The chemical problem at this site was a mostly helical surface crowded with glutamates, arginines and glutamines, with a few hydrophobic side chains among them. Polar groups are already well served by water, so a binder that covers them has to offer suitable partners in exchange. The target was a UvrD-like helicase C-terminal domain-containing protein from Cyanobacteriota, and the binder was a nanobody.

Target sequence: MFAAIAETEEDAPVLVQPESAGRRGAKPELIRLLSSRHEMEYLIERVQQFHEQRTAWKDMAIVYRDRGIGEQIAKQLKAAQLPVEWINETNESRNYHPAEDSIKLVTMHSSKGLEFPVVFVAGVGLMPHPHVPIQEDARLLYVAMTRAIDRLVMTCDRPSRFVKRLEVALEQVA

Starting nanobody: QVQLVESGGGLVQAEGSLRLSCLVSGDVYGLLRAGWYRQAPGKQREFVARIYPDDTTKYADSVRGRFTISKDNSKKTLYLQMGSLQPEDTAVYYCRLKNFGDYWGQGTQVTVSS

The two are predicted to dock like this:
């Protein structure tokens, strides 16, 4: 699946092996929403669903690329009165408290080296970022997707080159 | 601007079946967290069933095995199939939708005679 992201001529050098995504869990999901508002609604309700179905808040991470979408997600989580720890607001020492029972909100960059049972990768429709080489953004998405131990849920509010490649790859996964 | 309209209630004999429907109108994306509640005379409103974004479900213990919740996102309709009905199931049944808001229908009466 992840290899499909790197197969275009502009992002071909990044070869991603399927076995490195959702290592133990159900098939990865890609959820296409009609707007940013619907993407936020979906994220909030899905996080609450996992919690009602016995996933601790601390076992869920929402991973995103750009500060703007991160701020929108944080605002919506707080408005829903959900506990959240925004990891990449501090650059001093990755101020991360894994034992605190809160949803972990983290950039794709800052997620390297972390793992969570349930990972949401938000805003895939905004990737690749127009001012970044496509190969670099493909590797960043790969980092985010591989943070998931059990469940990977990806969301987008618009089509993109990455969304299209993920759709094709997911159709091929058994 | 979101409206929920229940239908399918009525009078039914014990051990009978009914299917409730809840038509959702307005500007919502799908039925993300939708469910049924009921209120018998003199009692507080109680949870009956819920369906989640991934179509997994949850039931109150009193109805597990007898009721089935389902949805059709293309028709924006939530369903409750009620089987093996007992007089204790007599109540007004309400549908509920939580999608960045908390929306309730007006209710439909279900009466189970012995």
């Amino acid at each position: 699946m992840f290899a499909a992201i790197a197969e275009t001529e502009e992002d071909a050098p990044v070869l991603v092996q399927p076995e490195s995504a959702g290592r133990r869990g159900a098939k990865p999901e890609l959820i296409r929403l009609l707007s940013s508002r619907h993407e936020m609604e979906y994220l909030i309700e899905r996080v609450q669903q996992f919690h009602e179905q016995r996933t601790a808040w601390k076992d869920m991470a929402i991973v995103y690329r750009d500060r703007g979408i991160g701020e929108q997600i944080a605002k919506q989580l707080k408005a829903a009165q959900l506990p959240v720890e925004w990891i990449n607001e501090t650059n001093e020492s990755r101020n991360y408290h894994p034992a605190e029972d809160s949803i972990k909100l983290v950039t794709m960059h800052s997620s390297k080296g972390l793992e969570f049972p349930v990972v949401f990768v938000a805003g895939v429709g905004l990737m690749p970022h127009p001012h970044v080489p496509i190969q670099e953004d493909a590797r960043l998405l790969y980092v985010a997707m591989t943070r998931a131990i059990d469940r990977l849920v990806m969301t987008c509010d618009r089509p993109s080159r990455f969304v299209k490649r993920l759709e094709v790859a997911l159709e091929q996964v058994a | 601007q979101v409206q929920l309209v229940e239908s399918g209630g009525g009078l039914v004999q014990a051990e009978g079946s009914l299917r409730l429907s809840c038509l959702v109108s307005g500007d919502v994306y799908g039925l993300l967290r939708a469910g049924w509640y009921r209120q018998a005379p003199g009692k507080q409103r109680e949870f009956v069933a819920r369906i989640y974004p991934d179509d997994t479900t949850k039931y109150a213990d009193s109805v597990r095995g007898r009721f089935t919740i389902s949805k059709d996102n293309s028709k924006k309709t939530l369903y409750l199939q009620m089987g093996s009905l007992q007089p204790e199931d007599t109540a007004v049944y309400y549908c509920r939708l939580k999608n960045f808001g908390d929306y309730w229908g007006q209710g439909t009466q279900v009466t189970v005679s012995s």

Numbering runs sequentially along each chain and follows no antibody scheme. The nanobody's CDR1 lay across target Leu33, Leu34 and the helix carrying Arg37 to Glu45. CDR2 met that helix from Tyr42 to Gln53, while CDR3 sat by target Glu41 and Ile44.

A script chose the mutations, applying them to the best design so far, the incumbent. All structures and outcomes here were computed, and none was confirmed by experiment.

## Trial 1: Phe100Lys

Changing phenylalanine 100 to lysine in CDR3 greatly reduced predicted target engagement. The ring had rested against target Met40, Glu41, Ile44 and Gln76, and the variant could not be placed reliably. Although a glutamate was nearby, this partly hydrophobic patch probably could not repay the cost of stripping water from a charge.

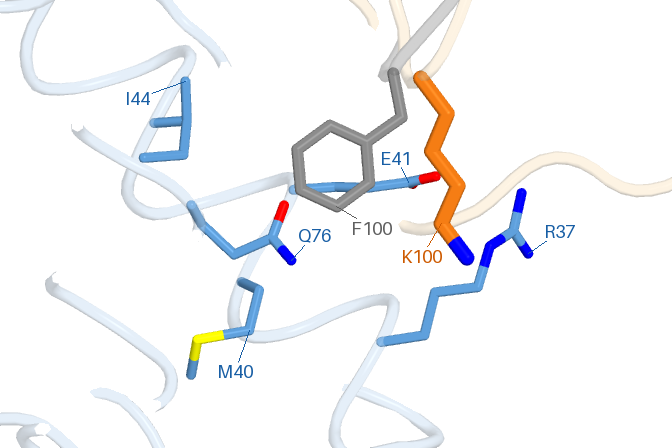
Binder phenylalanine 100 to lysine near target Met40, Glu41, Ile44 and Gln76, with the old side chain gray, the new one orange and target residues blue. Only one of the repeated predictions is pictured each time, with dashes for its possible hydrogen bonds; the text counts only contacts that most of the models share.

## Trial 2: Arg33Gln

Carrying arginine 33 to glutamine in CDR1, the nanobody was probably a much weaker binder than the incumbent. The arginine had formed salt bridges with target Glu45 and Glu52. Glutamine is shorter and neutral, which plausibly left both acids without that partner, and no dependable pose emerged.

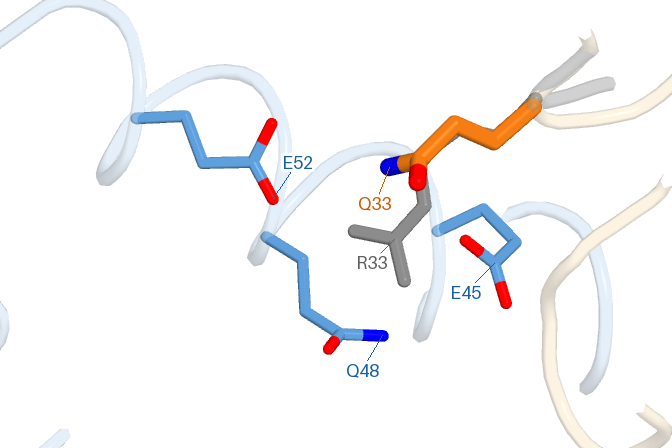
Binder arginine 33 to glutamine beside target Glu45, Gln48 and Glu52.

## Trial 3: Tyr52Arg

The tyrosine 52 to arginine variant behaved in the model as a severely compromised binder. This CDR2 tyrosine had lain against target Gln49 and hydrogen bonded to target Glu52, whereas the variant's position was uncertain. Binder Arg33 and Arg50 already paired with that glutamate, so another cation may have added repulsion while sacrificing the ring's packing.

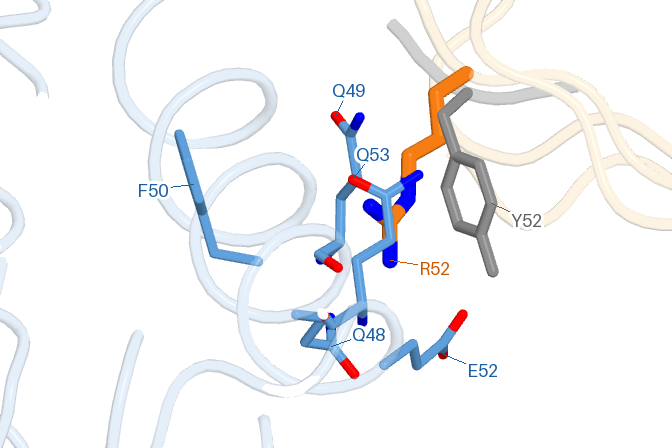
Binder tyrosine 52 to arginine near target Gln49, Glu52 and Gln53.

## Trial 4: Asp27Tyr

When aspartate 27 to tyrosine was introduced in CDR1, the predicted complex was far weaker. The aspartate had made a salt bridge to target Arg37, and the variant found no convincing placement. A bulky neutral ring was presumably a poor substitute for a small counter-charge.

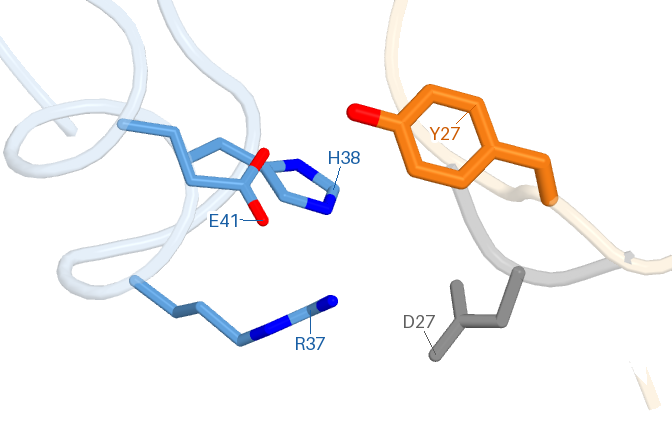
Binder aspartate 27 to tyrosine beside target Arg37, His38 and Glu41.

## Trial 5: Arg33Met and Arg50Tyr

Together, arginine 33 to methionine and arginine 50 to tyrosine sharply lowered predicted engagement. Both arginines had paired with target Glu52, and binder Arg33 with target Glu45 as well. Removing both charges probably explains why the pose became unreliable, but the damage cannot be apportioned between the mutations.

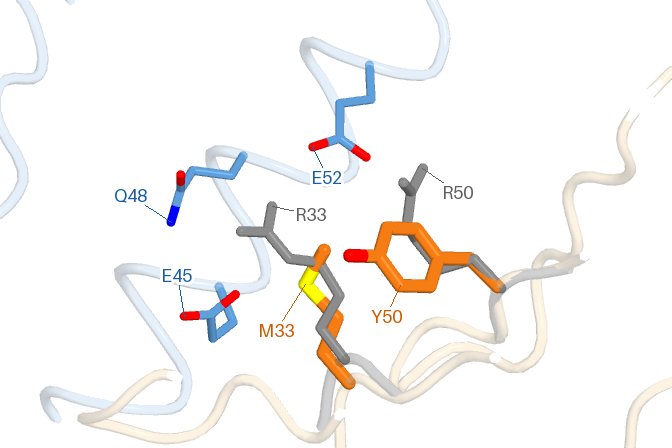
Binder arginine 33 to methionine and arginine 50 to tyrosine near target Glu45, Gln48 and Glu52.

## Trial 6: Phe100Leu

With phenylalanine 100 changed to leucine, the nanobody was predicted to be a stronger binder, and it became the incumbent. Leucine kept the packing on target Glu41 and Ile44, gave up Met40 and Gln76, and gained a backbone hydrogen bond with target Glu45. A smaller hydrophobic group may have let CDR3 settle more snugly against the helix, making fit more valuable than reach.

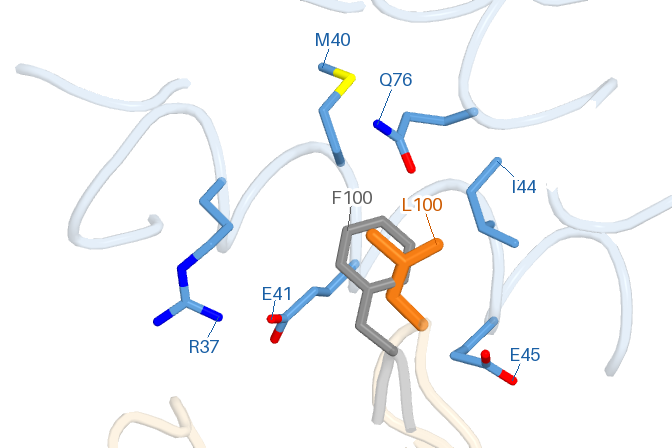
Binder phenylalanine 100 to leucine among target Met40, Glu41, Ile44, Glu45 and Gln76.

## Trial 7: Leu100Glu

The leucine 100 to glutamate variant was modelled as a badly impaired binder, with no trustworthy pose. A carboxylate replaced the hydrocarbon covering target Ile44 and would probably be repelled by target Glu41 and Glu45. With the lysine result, this suggested that the position disliked charge of either sign.

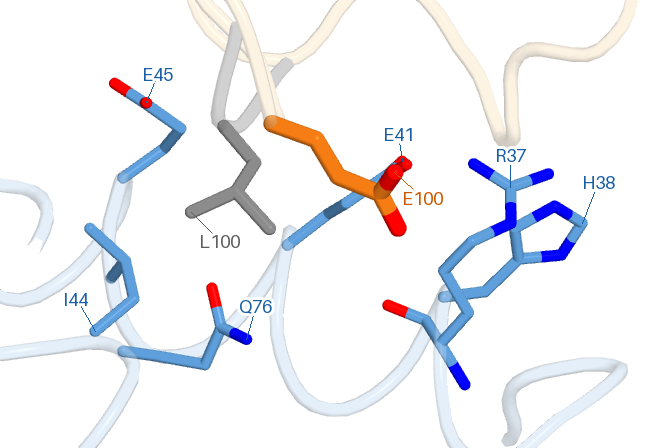
Binder leucine 100 to glutamate near target Glu41, Ile44 and Glu45.

## Trial 8: Arg33His

Introducing arginine 33 to histidine made the computed complex much weaker. In the incumbent, the arginine lay along target Glu45 and Gln48 while bridging Glu45 and Glu52. Histidine is short and mostly uncharged at neutral pH, so it probably could not do that job, and the binding geometry was left unresolved.

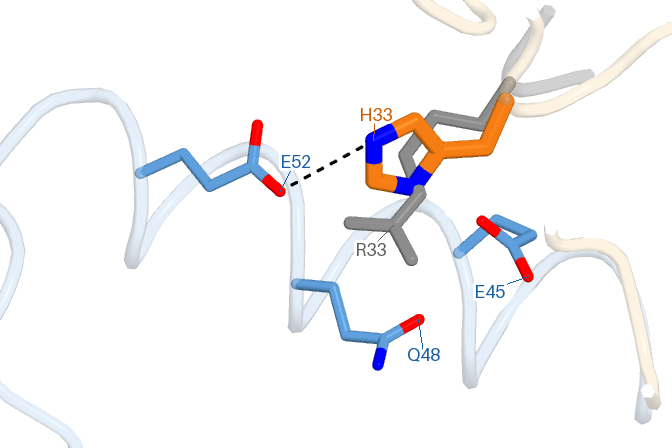
Binder arginine 33 to histidine beside target Glu45, Gln48 and Glu52.

## Trial 9: Asn99Leu

The predicted effect of asparagine 99 to leucine in CDR3 was a large drop in engagement. The asparagine had only grazed target Glu41 and Glu45, yet the variant could not be positioned with confidence. Those contacts do not explain the result, though the asparagine may have helped shape the loop.

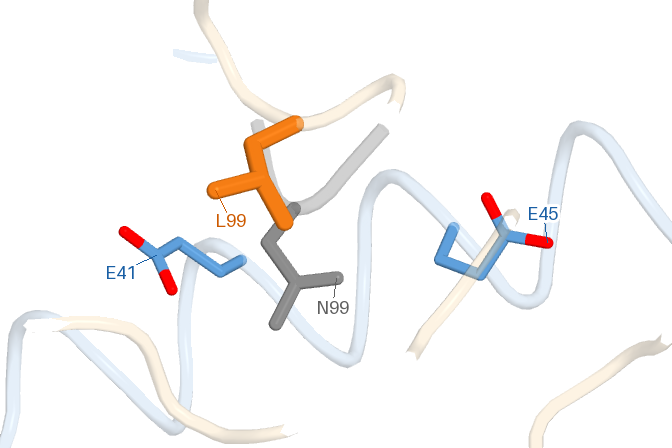
Binder asparagine 99 to leucine near target Glu41 and Glu45.

## Trial 10: Arg33Lys

Carrying arginine 33 to lysine, the nanobody was expected to bind far more weakly than the incumbent. The charge was preserved, but no credible pose remained. Arginine's broad guanidinium group donates hydrogen bonds in several directions, and lysine's single amine probably could not span target Glu45 and Glu52 in the same way.

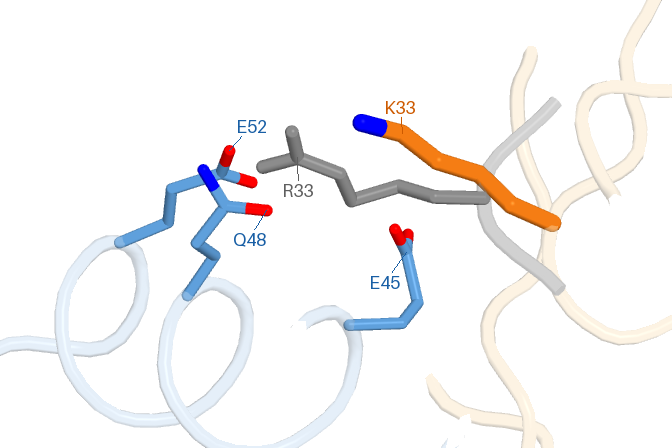
Binder arginine 33 to lysine beside target Glu45, Gln48 and Glu52.

## Trial 11: Tyr29Trp

The tyrosine 29 to tryptophan variant came out of the prediction as a much poorer binder. This CDR1 tyrosine had nestled against target Leu33, Leu34 and His38 and hydrogen bonded to the backbone of target Arg32. The variant lacked a reliable placement, perhaps because the indole was too wide for the space and could not reproduce that bond.

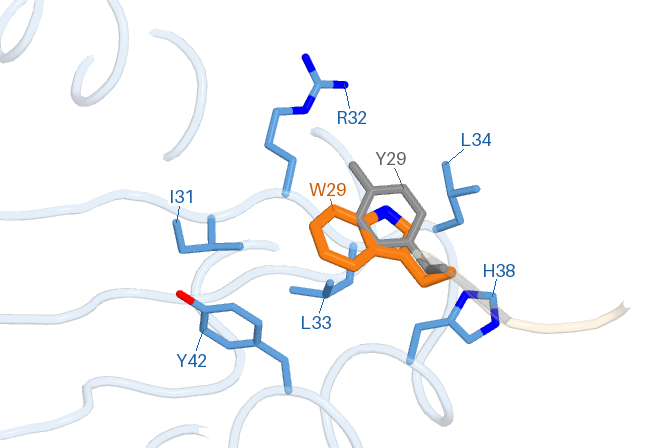
Binder tyrosine 29 to tryptophan near target Arg32, Leu33, Leu34 and His38.

## Trial 12: Tyr52Ser

When tyrosine 52 to serine was introduced, the modelled complex was greatly weakened. The tyrosine had covered target Gln49 and Glu52 and hydrogen bonded to the latter. Serine keeps a hydroxyl but probably held it too far away, with no ring to fill the gap, and its pose was indeterminate.

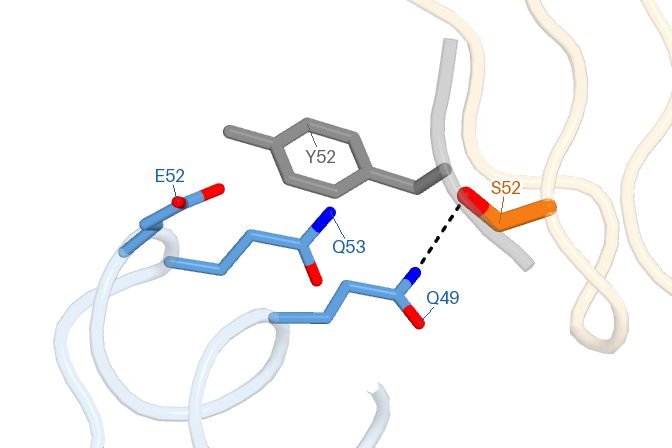
Binder tyrosine 52 to serine near target Gln49, Glu52 and Gln53.

## Trial 13: Arg33His and Pro53Lys

Combining arginine 33 to histidine with proline 53 to lysine cut predicted engagement steeply. Besides removing the arginine's salt bridges, this replaced a CDR2 proline that sat against target Tyr42, Glu45, Arg46 and Gln49. No dependable complex emerged, but the histidine alone had already done that, so little could be inferred about the lysine.

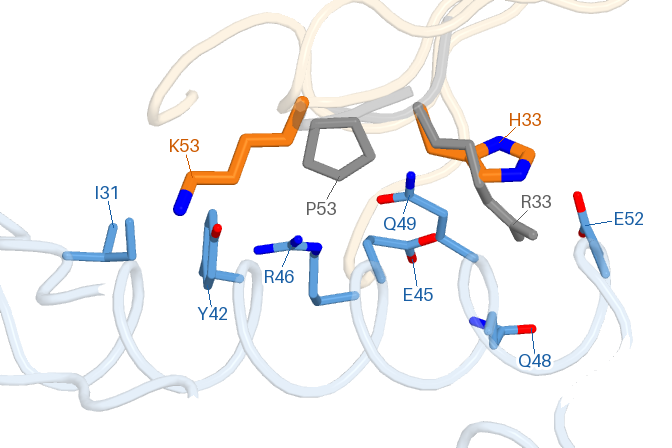
Binder arginine 33 to histidine and proline 53 to lysine near target Tyr42, Glu45, Arg46 and Glu52.

## Trial 14: Tyr29Gly and Lys98Arg

Carrying tyrosine 29 to glycine and lysine 98 to arginine, the nanobody was probably a stronger binder, and both mutations passed into the new incumbent. Glycine lost the tyrosine's packing and hydrogen bond, only brushing target Leu33, His38 and Glu41. In CDR3, the lysine had lightly touched target Glu45, and arginine added an equally faint contact with target Gln48.

These contacts do not account for the gain. Removing the ring may have relieved crowding, or arginine may have better suited the acidic surroundings, but neither mutation was tested alone.

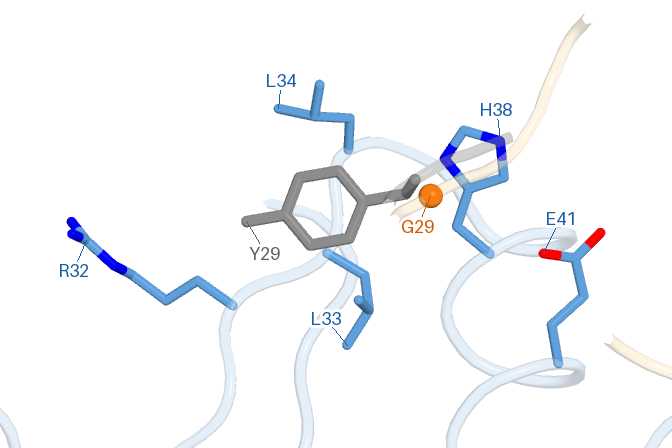
Binder tyrosine 29 to glycine near target Arg32, Leu33, Leu34, His38 and Glu41.

## Trial 15: Leu100Asn

The leucine 100 to asparagine variant behaved as a weaker binder in the prediction. Asparagine kept the packing on target Glu41 and the backbone hydrogen bond with Glu45, and added a hydrogen bond to target Gln76, but lost contact with Ile44. Since the two side chains are similar in size, the hydrophobic contact was apparently worth more than the new polar one.

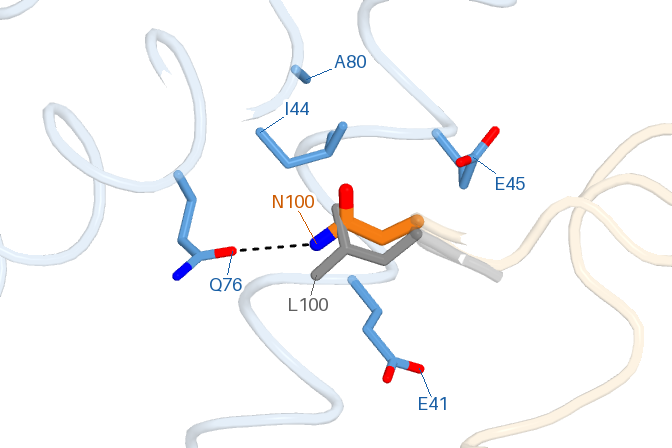
Binder leucine 100 to asparagine among target Glu41, Ile44, Glu45 and Gln76.

## Trial 16: Gly29Gln

When glycine 29 to glutamine was introduced, the predicted complex was tighter, and this variant became the incumbent. Where glycine had made only glancing contact, glutamine packed against target Leu33, Leu34 and His38 and hydrogen bonded to the backbones of target Arg32 and Leu34. Binder Tyr52 also gained packing on target Gln53. A slim, flexible side chain ending in an amide seemed to satisfy the exposed backbone without the bulk of an aromatic ring.

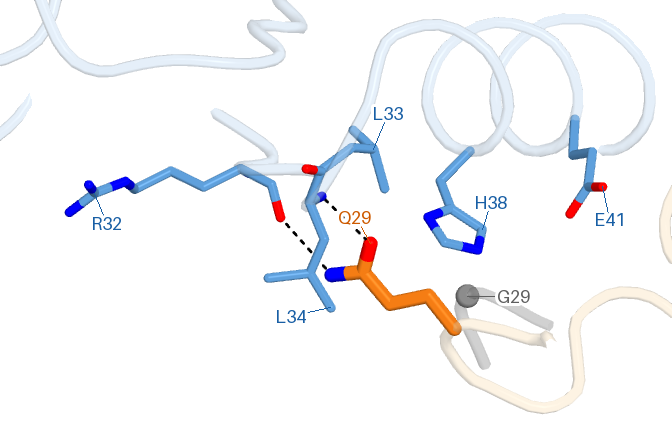
Binder glycine 29 to glutamine beside target Arg32, Leu33, Leu34 and His38.

## Trial 17: Tyr52Ser

Tried again on the updated incumbent, tyrosine 52 to serine greatly reduced predicted engagement. The ring now covered target Gln49, Glu52 and Gln53, with its hydroxyl still bonded to Glu52. The serine variant again had no settled pose, suggesting that gains elsewhere had not made the tyrosine dispensable.

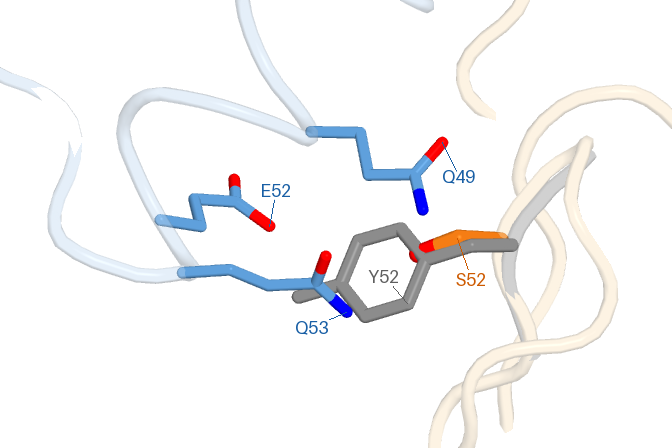
Binder tyrosine 52 to serine beside target Gln49, Glu52 and Gln53.

## Trial 18: Pro53Lys

With proline 53 to lysine as its only new mutation, the nanobody was expected to be a far weaker binder. The proline had fitted against target Tyr42 and Arg46, and the variant could not be reliably located on the target. Lysine would bring a positive charge near that arginine and remove a constraint on the CDR2 backbone, either of which might have been responsible.

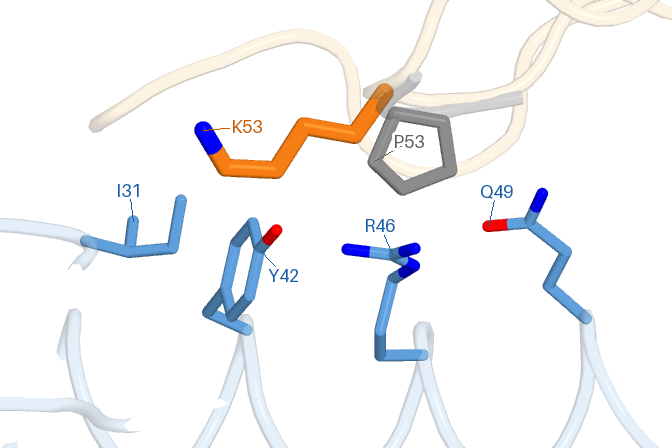
Binder proline 53 to lysine near target Tyr42, Arg46 and Gln49.

## What this target wants from a binder

The best design came from trial 16 and differed from the start by tyrosine 29 to glutamine, lysine 98 to arginine and phenylalanine 100 to leucine. It was predicted to bind far better than the starting nanobody, with a confidently modelled interface.

Final nanobody: QVQLVESGGGLVQAEGSLRLSCLVSGDVQGLLRAGWYRQAPGKQREFVARIYPDDTTKYADSVRGRFTISKDNSKKTLYLQMGSLQPEDTAVYYCRLRNLGDYWGQGTQVTVSS

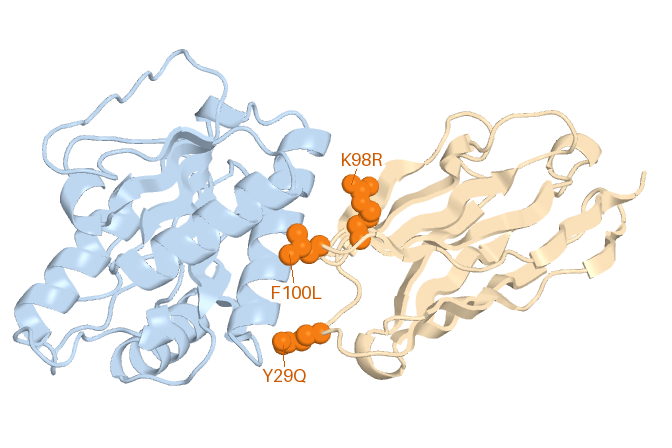
The whole final complex, with the target pale blue, the binder pale orange and the side chains that differ from the start shown as orange spheres.

The predictions favored precise charge pairing along the helix. Binder position 33 needed arginine to bridge target Glu45 and Glu52, with even lysine falling short. Binder Tyr52 supplied a ring and a hydroxyl for target Gln49, Glu52 and Gln53, while binder Asp27 paired with target Arg37 and binder Pro53 fitted against target Tyr42 and Arg46.

At binder position 100, the models preferred a moderate-sized hydrophobic side chain against target Glu41 and Ile44. At position 29, they favored glutamine reaching the backbone of target Arg32 and Leu34. Binder Leu32, Arg50, Asp54 and Thr56 also held contacts throughout, but neither they nor the lightly touching Arg98 were tested individually.

The predictions argued against charged or polar side chains at binder position 100, tryptophan at 29, tyrosine at 27, serine or arginine at 52, and lysine at 53. They also cautioned against treating a lightly contacting residue such as binder Asn99 as free to change.